# Reshaping an antibody interface against an inhibitor I9 domain

The target is the inhibitor I9 domain of subtilisin-like protease 3 from Arthroderma benhamiae: SYIVVMKDGVTAEDFDSHISSVAATHSLNKAKRGSETVGHKDSFNINGWRAYNGHFDEATIESILKDDKVNYVEHDRVVKLA

We start from this antibody Fv, with its heavy and light variable domains: VH: QVQLQESGPGLVAPSQSLSITCTVSGFSLTDYYVNWVRQPPGKGLEWLGMIDYDGDTYYNSALKSRLSISKDNSKSQVFLKMNSLHTDDTARYYCARKSLLILNYWGQGTTLTVSS VL: DIVLTQSPASLSASVGETVTITCRASGNAYKLLAWYQQKQGKSPQLLVYYVNRLADGVPSRFSGSGSGTQYSLKINSLQPEDFGSYYCQHSELSSATFGGGTKLEIK

Folding the sequences together gives this model.
């Protein structure tokens, strides 16, 4: 699971548009690969800090990182089972 | 803990083939890409190629005709093979795990010397 | 494939100085630019990722910057343990490439 953090100053409209674009990209990649990933899960807005989490493949992560409204992506702090 | 460890023959004659094994632990090869990188003595890092979690492979275009990467998910092993060795292939060979488009865990590397 | 050109190839500096290493990409790297530090006889270690984000445990005297085709790594108040080689790296889904490296020597 990953957390995607948006740049400062990203509006609610830009955030929603970005999430919609990611959902479309995820669905396309899921269909191509037969992936079981769920995609976007939750969104967060804390005093203008905007972020979301989800389970994406590397192709979707590349698309997310190339979006100029995205600040960074990290592993959500949920540890994979050994 | 995430670990990668390379093992190889150490010394090989020119024109022969190289086979190096990367044994991983602490993660599944079905979840992460593994990359191969080499470093000739006193020189910089050269990306060789990688294998994705589905087993698709990607190679440095300059070396593609001589390289083959494969893996065995059940044994947690990734294999690098290189044909038609030349003395210029003398280098330290690393495997590294790719996540979020970065190489965040590296093995210790194994040295290959190509010499008659 | 994107080609990365690092400069300088080698650099000598005194403890306490500020140094900057540059990395020029042949095309837009789209934030997918990382820096690695390699000390003599050791494996490379991630230093900076996504242009300007520090890896865990990396001192704040390191900073990355840049966009498009121009990127840099800055080391403020150089320390003796900063001696070694530095590599920029661009990674995409199906490819990766390293810069030629910069050897940082302490005067």
């Amino acid at each position: 699971s990953y957390i995607v953090v948006m740049k400062d100053g990203v509006t609610a409209e830009d955030f929603d548009s970005h999430i919609s674009s990611v959902a479309a990209t995820h669905s396309l990649n899921k269909a191509k690969r037969g992936s079981e990933t769920v995609g976007h899960k939750d969104s967060f807005n804390i005093n203008g800090w905007r972020a979301y989490n989800g389970h994406f493949d590397e192709a979707t992560i590349e698309s997310i990182l190339k979006d100029d409204k995205v600040n960074y992506v990290e592993h959500d702090r949920v540890v994979k089972l050994a | 803990q995430v670990q990668l460890q390379e093992s190889g023959p150490g010394l090989v004659a020119p024109s022969q083939s190289l086979s190096i094994t990367c044994t991983v632990s602490g993660f599944s090869l079905t979840d992460y890409y593994v990359n191969w990188v080499r470093q000739p003595p006193g020189k910089g890092l050269e990306w060789l190629g990688m294998i994705d979690y589905d087993g698709d492979t990607y190679y440095n275009s300059a070396l593609k005709s001589r390289l083959s990467i494969s893996k065995d998910n059940s044994k947690s092993q990734v294999f690098l093979k290189m044909n038609s060795l030349h003395t210029d292939d003398t280098a330290r060979y690393y495997c590294a795990r790719k996540s979020l488009l970065i190489l965040n865990y590296w093995g210790q590397g194994t040295t290959l010397t190509v010499s008659s | 494939d994107i080609v990365l050109t690092q400069s300088p190839a080698s650099l000598s500096a005194s403890v306490g100085e500020t140094v900057t290493i540059t990395c020029r990409a042949s095309g837009n790297a789209y934030k997918l630019l990382a820096w690695y530090q390699q000390k003599q006889g050791k494996s490379p270690q991630l230093l900076v990722y996504y242009v300007n984000r520090l890896a865990d445990g990396v001192p704040s005297r390191f900073s990355g910057s840049g966009s498009g085709t121009q990127y840099s790594l800055k080391i403020n108040s150089l320390q003796p343990e900063d001696f070694g080689s530095y590599y920029c790296q661009h990674s995409e889904l199906s490819s990766a490439t390293f810069g030629g490296g910069t050897k940082l020597e302490i005067k």

The site combines a helical face of the target, running from Glu58 to Lys66, with strand residues Tyr2 and Asn71 to His75. Target Arg33 lies on another helical stretch. Numbering is sequential along each chain, and antibody residues are labelled heavy or light.

Every structure and binding outcome here is a computed prediction and may be mistaken.

## 1. Light K31H + E92N

Our first mutant, light K31H + E92N, scores below the starting design, which we keep. Light Lys31 sits near target Lys7, and light Glu92 near target Glu62, so the swaps remove like-charge pairings. But that lysine also touches target Leu65 and hydrogen-bonds to the Val70 backbone, which a shorter histidine may not reach. The mutant cannot be placed reliably, so this remains a guess.

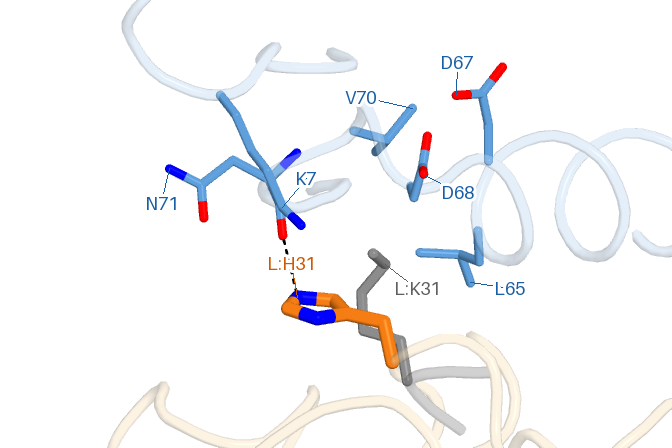
Light K31H near target Lys7, Leu65 and Val70, with the old side chain gray, the new one orange and target residues blue. Here and below, any dashes link polar atoms that lie close in one sampled model; the discussion ignores those that don't recur across predictions.

## 2. Heavy L101M

Heavy L101M is predicted to be advantageous and becomes the best design so far. In CDR-H3, the leucine rests against target Glu62. Methionine keeps that contact and reaches target Leu65, although light Lys31 loses touch with it. A longer, flexible hydrophobic chain probably suits this patch of helix.

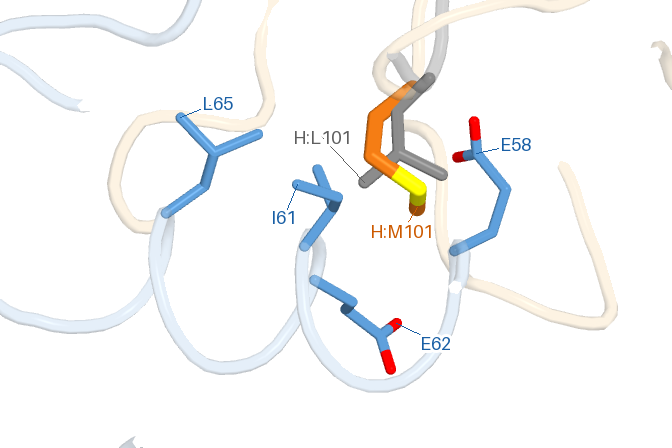
Heavy L101M beside target Glu62 and Leu65.

## 3. Light Y30D + L93Q

Light Y30D + L93Q underperforms the best design so far in silico. Aspartate gives up light Tyr30's contact with target Lys66. Glutamine touches target Glu62 but loses light Leu93's contacts with Glu58 and Ala59 and its backbone hydrogen bond. Light Lys31 gains hydrogen bonds, apparently too little to repay the lost packing.

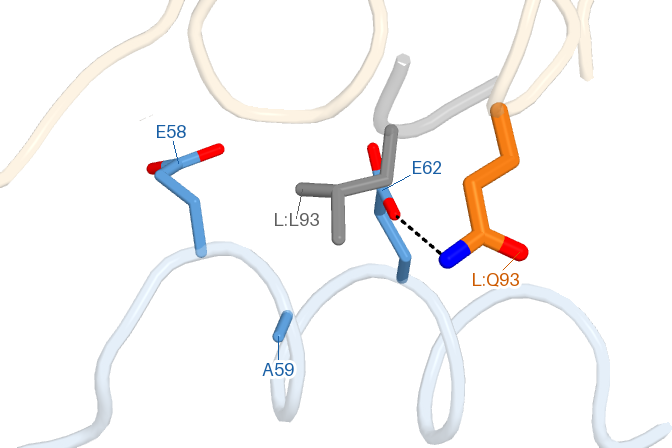
Light L93Q with target Glu58, Ala59 and Glu62.

## 4. Heavy D52Y + light L32W

Heavy D52Y + light L32W is predicted to be severely damaging, and no dependable complex emerges. Heavy Asp52 only grazes target Arg33, whereas light Leu32 nestles against target Leu65 and Lys66. Tryptophan may be too bulky there, but either swap could be responsible.

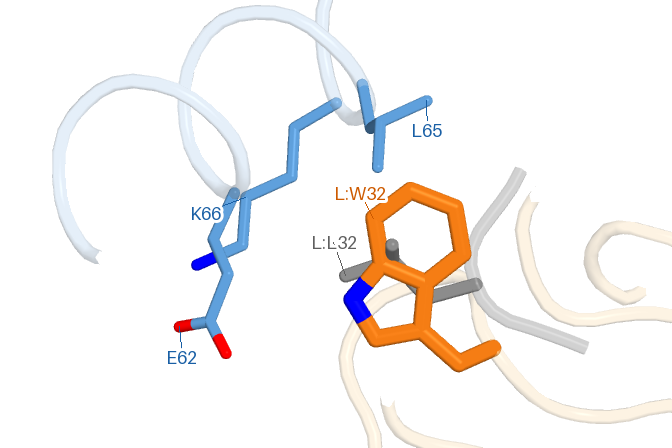
Light L32W next to target Glu62, Leu65 and Lys66.

## 5. Heavy L100F

Heavy L100F scores far below the best design so far. Heavy Leu100 lies between helix and strands, touching target Tyr2, Ile61, Val73, Glu74 and His75, while its backbone hydrogen-bonds to Glu58. With phenylalanine, the binding geometry becomes uncertain. This single swap suggests that being hydrophobic is not enough: the shape must fit too.

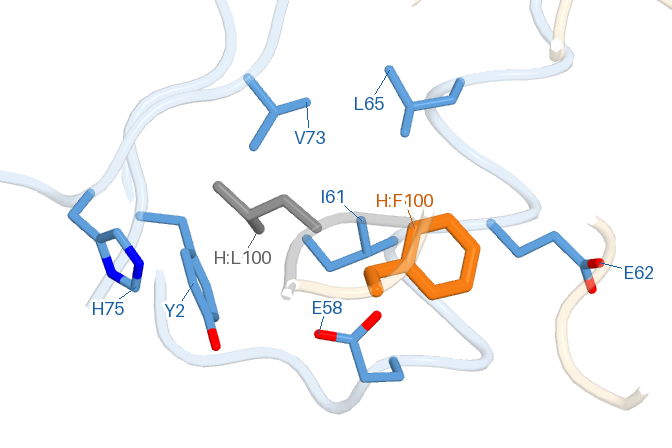
Heavy L100F, laid onto the earlier design's pose, among target Tyr2, Ile61, Val73 and His75.

## 6. Heavy D54G + L100Q

Heavy D54G + L100Q also underperforms badly in silico, without a trustworthy pose. Glycine removes heavy Asp54's salt bridge to target Arg33, and glutamine offers a polar amide to the partly hydrophobic pocket around target Ile61 and Val73. Both could plausibly hurt.

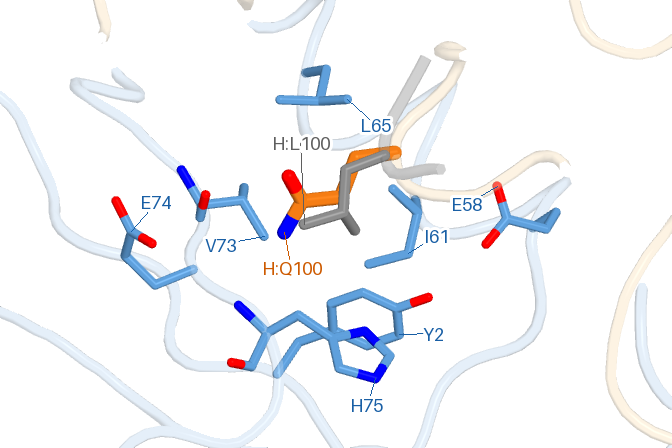
Heavy L100Q near target Tyr2, Ile61 and Val73.

## 7. Light L32W + R53M

For light L32W + R53M, the prediction is heavily damaging, with no settled placement. Tryptophan again replaces the leucine against target Leu65 and Lys66. In CDR-L2, light Arg53 lies along target Tyr72 and forms a salt bridge with Glu74, which methionine cannot do. We cannot separate the effects.

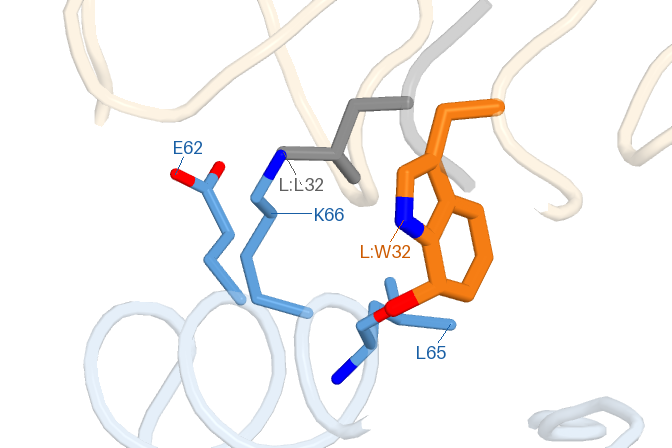
Light L32W facing target Leu65 and Lys66.

## 8. Heavy Y53E + D54Y

Heavy Y53E + D54Y outperforms the best design so far in silico, and both swaps join heavy Met101. Before, heavy Tyr53 touched target Arg33 and Glu58, and heavy Asp54 paired with Arg33. Now heavy Glu53 only brushes target Asp57 and Glu58, while heavy Tyr54 lies against Arg33 and heavy Asp56 supplies the salt bridge.

The arginine thus still has an aromatic and an acidic partner, perhaps better arranged. Light Tyr50 also gains a hydrogen bond to the target Val73 backbone.

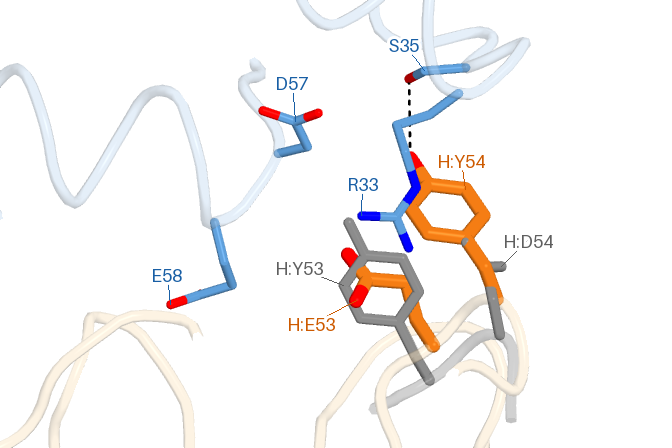
Heavy Y53E + D54Y around target Arg33, Asp57 and Glu58.

## 9. Heavy S99R

Heavy S99R is predicted to be tolerated, scoring about level, and is not carried forward. The serine only skims target Glu58 and His75. Arginine touches His75 and Tyr2 and hydrogen-bonds to the latter. However, heavy Met101 and light Tyr50 lose hydrogen bonds, so gains and losses may cancel.

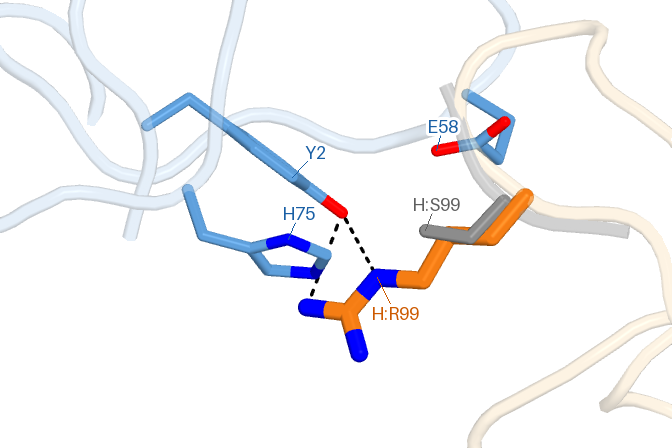
Heavy S99R with target Tyr2, Glu58 and His75.

## 10. Heavy Y32R + light E92R

Heavy Y32R + light E92R scores below the best design so far. In CDR-H1, arginine trades the tyrosine's contact with target His75 for a hydrogen bond to Tyr2. Light position 92 hardly meets target Glu62 with either charge, so the reversal creates no salt bridge. Light Tyr50 also loses its hydrogen bond, which may contribute.

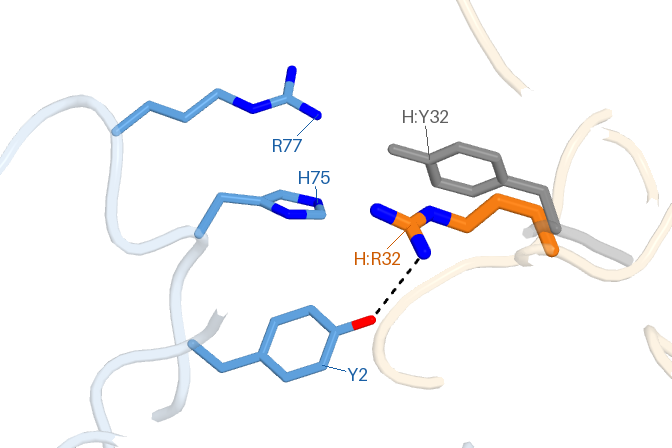
Heavy Y32R near target Tyr2, His75 and Arg77.

## 11. Heavy L100F + light Y49L

Heavy L100F + light Y49L is predicted to be very damaging and yields no convincing pose. Leucine lacks the hydroxyl with which light Tyr49, a framework residue, hydrogen-bonds to target Glu74. Since the phenylalanine swap already fares poorly alone, we learn little about that bond.

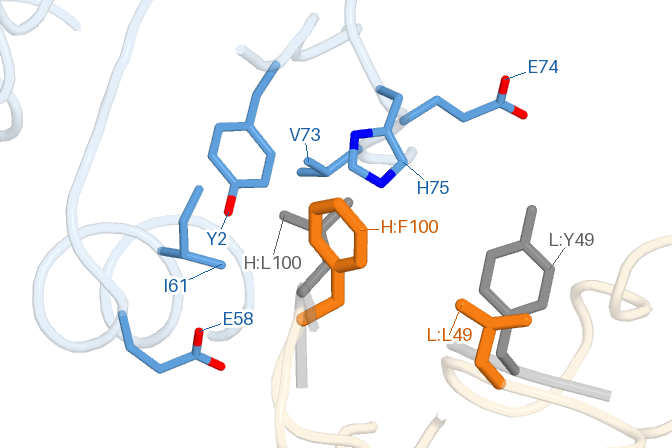
Heavy L100F + light Y49L beside target Tyr2, Val73 and Glu74.

## 12. Heavy Y54D + light L93D

Heavy Y54D + light L93D underperforms in silico. Heavy Asp54 and Glu53 now form salt bridges with target Arg33, while heavy Asp56 lets go. Light Asp93 keeps the leucine's backbone hydrogen bond but loses target Glu58 and puts negative charge beside Glu62. That repulsion, with lost packing at target Ile61 and Leu65, may outweigh the new pairings.

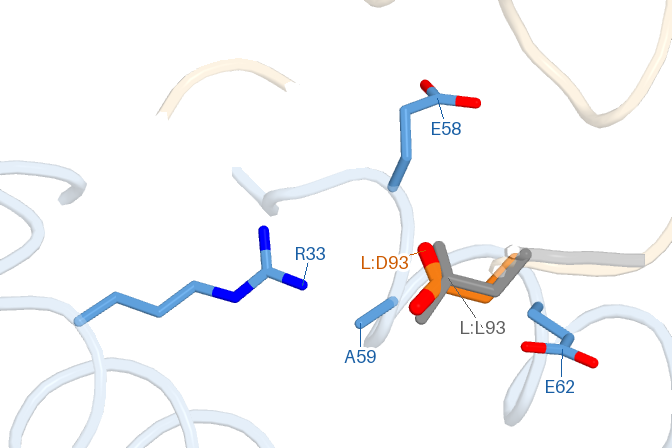
Light L93D near target Glu58, Ala59 and Glu62.

## 13. Heavy Y58E + light Y50Q

Heavy Y58E + light Y50Q scores above the best design so far, and we carry both swaps forward. Heavy Tyr58 only grazed target Arg33, and the glutamate makes no lasting contact. Light Gln50 preserves the tyrosine's contacts with target Leu65, Tyr72 and Val73, including the hydrogen bond to Val73's backbone.

Nearby, light Lys31 shifts its hydrogen bond from the target Val70 backbone to that of Asn71. These contacts do not clearly explain the gain, and neither swap can take the credit alone.

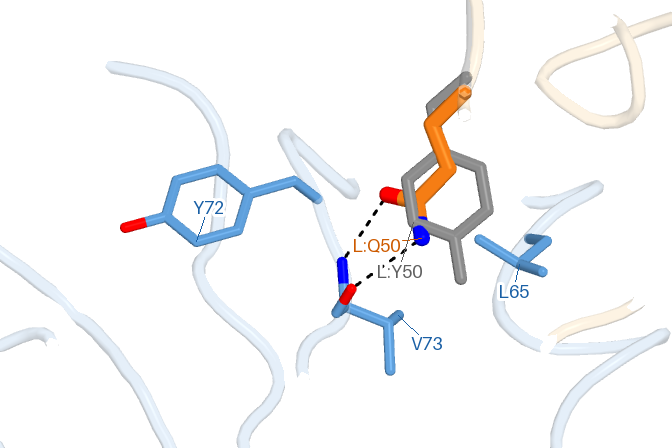
Light Y50Q against target Leu65, Tyr72 and Val73.

## 14. Light Q50V + E92T

Light Q50V + E92T scores far below the best design so far, leaving the pose unresolved. Valine cannot reproduce the glutamine's side-chain hydrogen bonding at target Val73. Threonine removes a like-charge pairing with target Glu62, but also the salt bridge that light Glu92 now makes with Lys66. Either loss could matter.

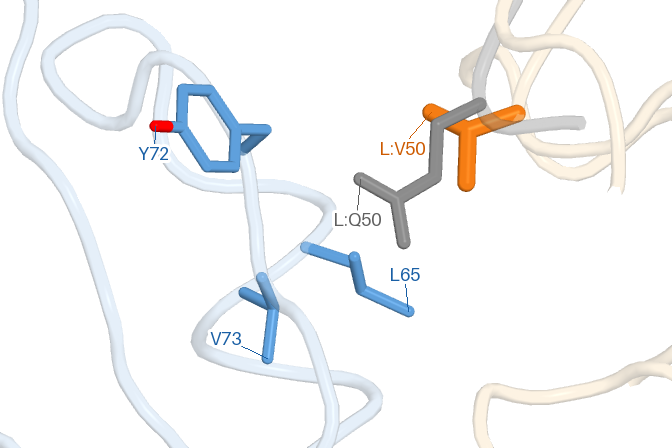
Light Q50V beside target Leu65, Tyr72 and Val73.

## 15. Light R53Y

Light R53Y is predicted to be damaging. Tyrosine keeps the contact with target Tyr72 and adds a hydrogen bond to Asn71, but the salt bridge to Glu74 disappears. Light Lys31 also leaves target Leu65. With only one swap, we can reasonably infer that positive charge is valuable here.

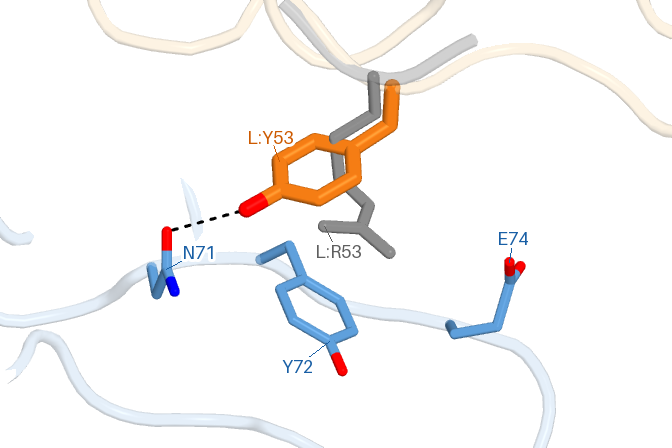
Light R53Y with target Asn71, Tyr72 and Glu74.

## 16. Heavy L100W + light Y30E

Heavy L100W + light Y30E underperforms by a wide margin in silico. Tryptophan keeps much of the leucine's surroundings and hydrogen-bonds to target Tyr2, but loses Val73. Heavy Ser99 loses its hydrogen bond to target His75. Light Glu30 still touches target Lys66, without a salt bridge. As with phenylalanine, the ring may fit the pocket poorly.

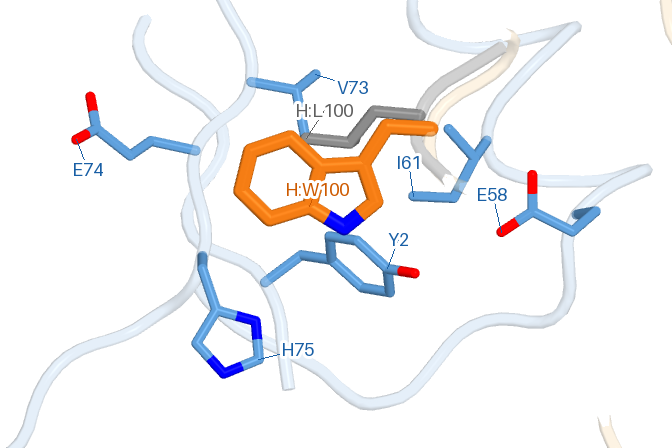
Heavy L100W among target Tyr2, Val73, Glu74 and His75.

## 17. Heavy R97Q + light Q50M

Heavy R97Q + light Q50M is predicted to be strongly damaging. Heavy position 97 has no stable target contact before or after, so any effect is probably indirect. Methionine keeps target Leu65 and Tyr72 but loses Val73 and its hydrogen bond, while light Lys31 leaves Leu65 and Asn71. Like the valine mutant, this suggests that light position 50 benefits from a polar tip.

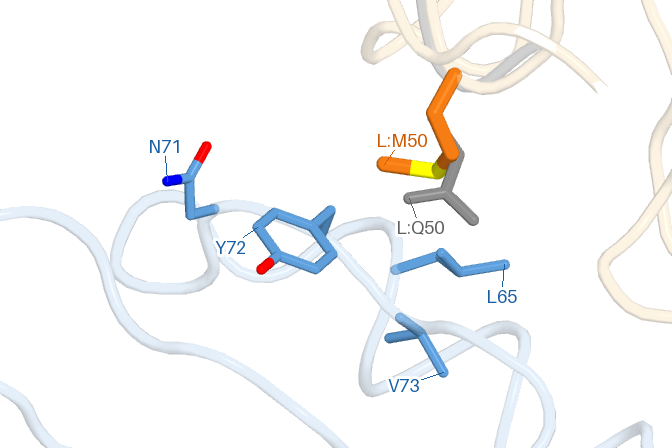
Light Q50M near target Leu65, Tyr72 and Val73.

## 18. Light L32H + Y49S

Light L32H + Y49S scores far below the best design so far. Histidine retains the leucine's contacts with target Leu65 and Lys66 and adds Glu62, while serine loses the tyrosine's hydrogen bond to Glu74. The lost bond, or a polar ring against hydrophobic Leu65, could explain the drop.

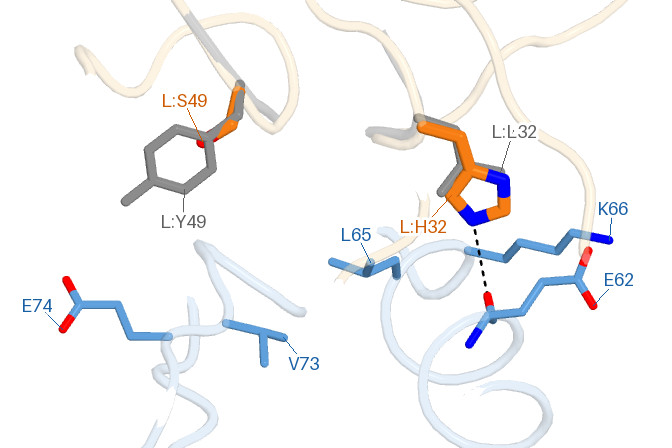
Light L32H + Y49S with target Leu65, Lys66 and Glu74.

## What this target wants

The best design overall comes from mutant 13 and carries heavy Y53E + D54Y + Y58E + L101M and light Y50Q. It scores far above the start, with a moderately confident predicted interface.

Its sequences are: VH: QVQLQESGPGLVAPSQSLSITCTVSGFSLTDYYVNWVRQPPGKGLEWLGMIDEYGDTEYNSALKSRLSISKDNSKSQVFLKMNSLHTDDTARYYCARKSLMILNYWGQGTTLTVSS VL: DIVLTQSPASLSASVGETVTITCRASGNAYKLLAWYQQKQGKSPQLLVYQVNRLADGVPSRFSGSGSGTQYSLKINSLQPEDFGSYYCQHSELSSATFGGGTKLEIK

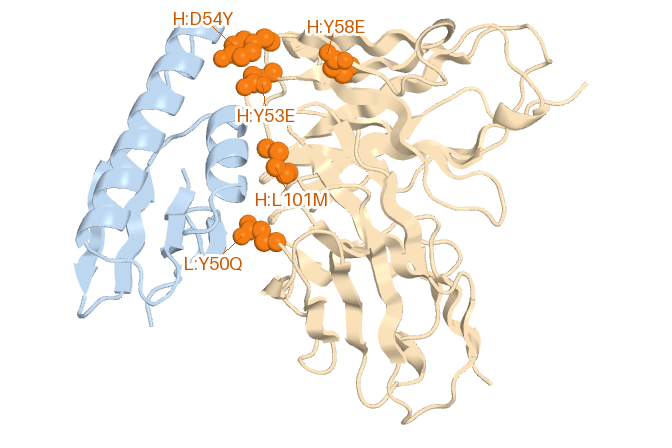
The whole final complex, with the target pale blue, the binder pale orange and the side chains that differ from the start as orange spheres.

At the centre, the predictions favor leucine at heavy 100, against target Tyr2 and Val73 to His75, with flexible methionine at heavy 101 on the helix. Along that helix they favor keeping light Tyr30, Leu32 and Leu93, although these were only changed alongside other swaps.

On the strand, they favor polar partners: light Arg53 and Tyr49 for target Glu74, a hydrogen-bonding side chain such as glutamine at light 50 for the Val73 backbone, and light Lys31 beside Asn71. Target Arg33 appears to suit an aromatic neighbour plus an acid, finally heavy Tyr54 and Asp52.

The predictions argue against aromatic rings at heavy 100 and losing the charge at light 53. More tentatively, they disfavor rings at light 32, nonpolar side chains at light 50, and an acid at light 93 beside target Glu62.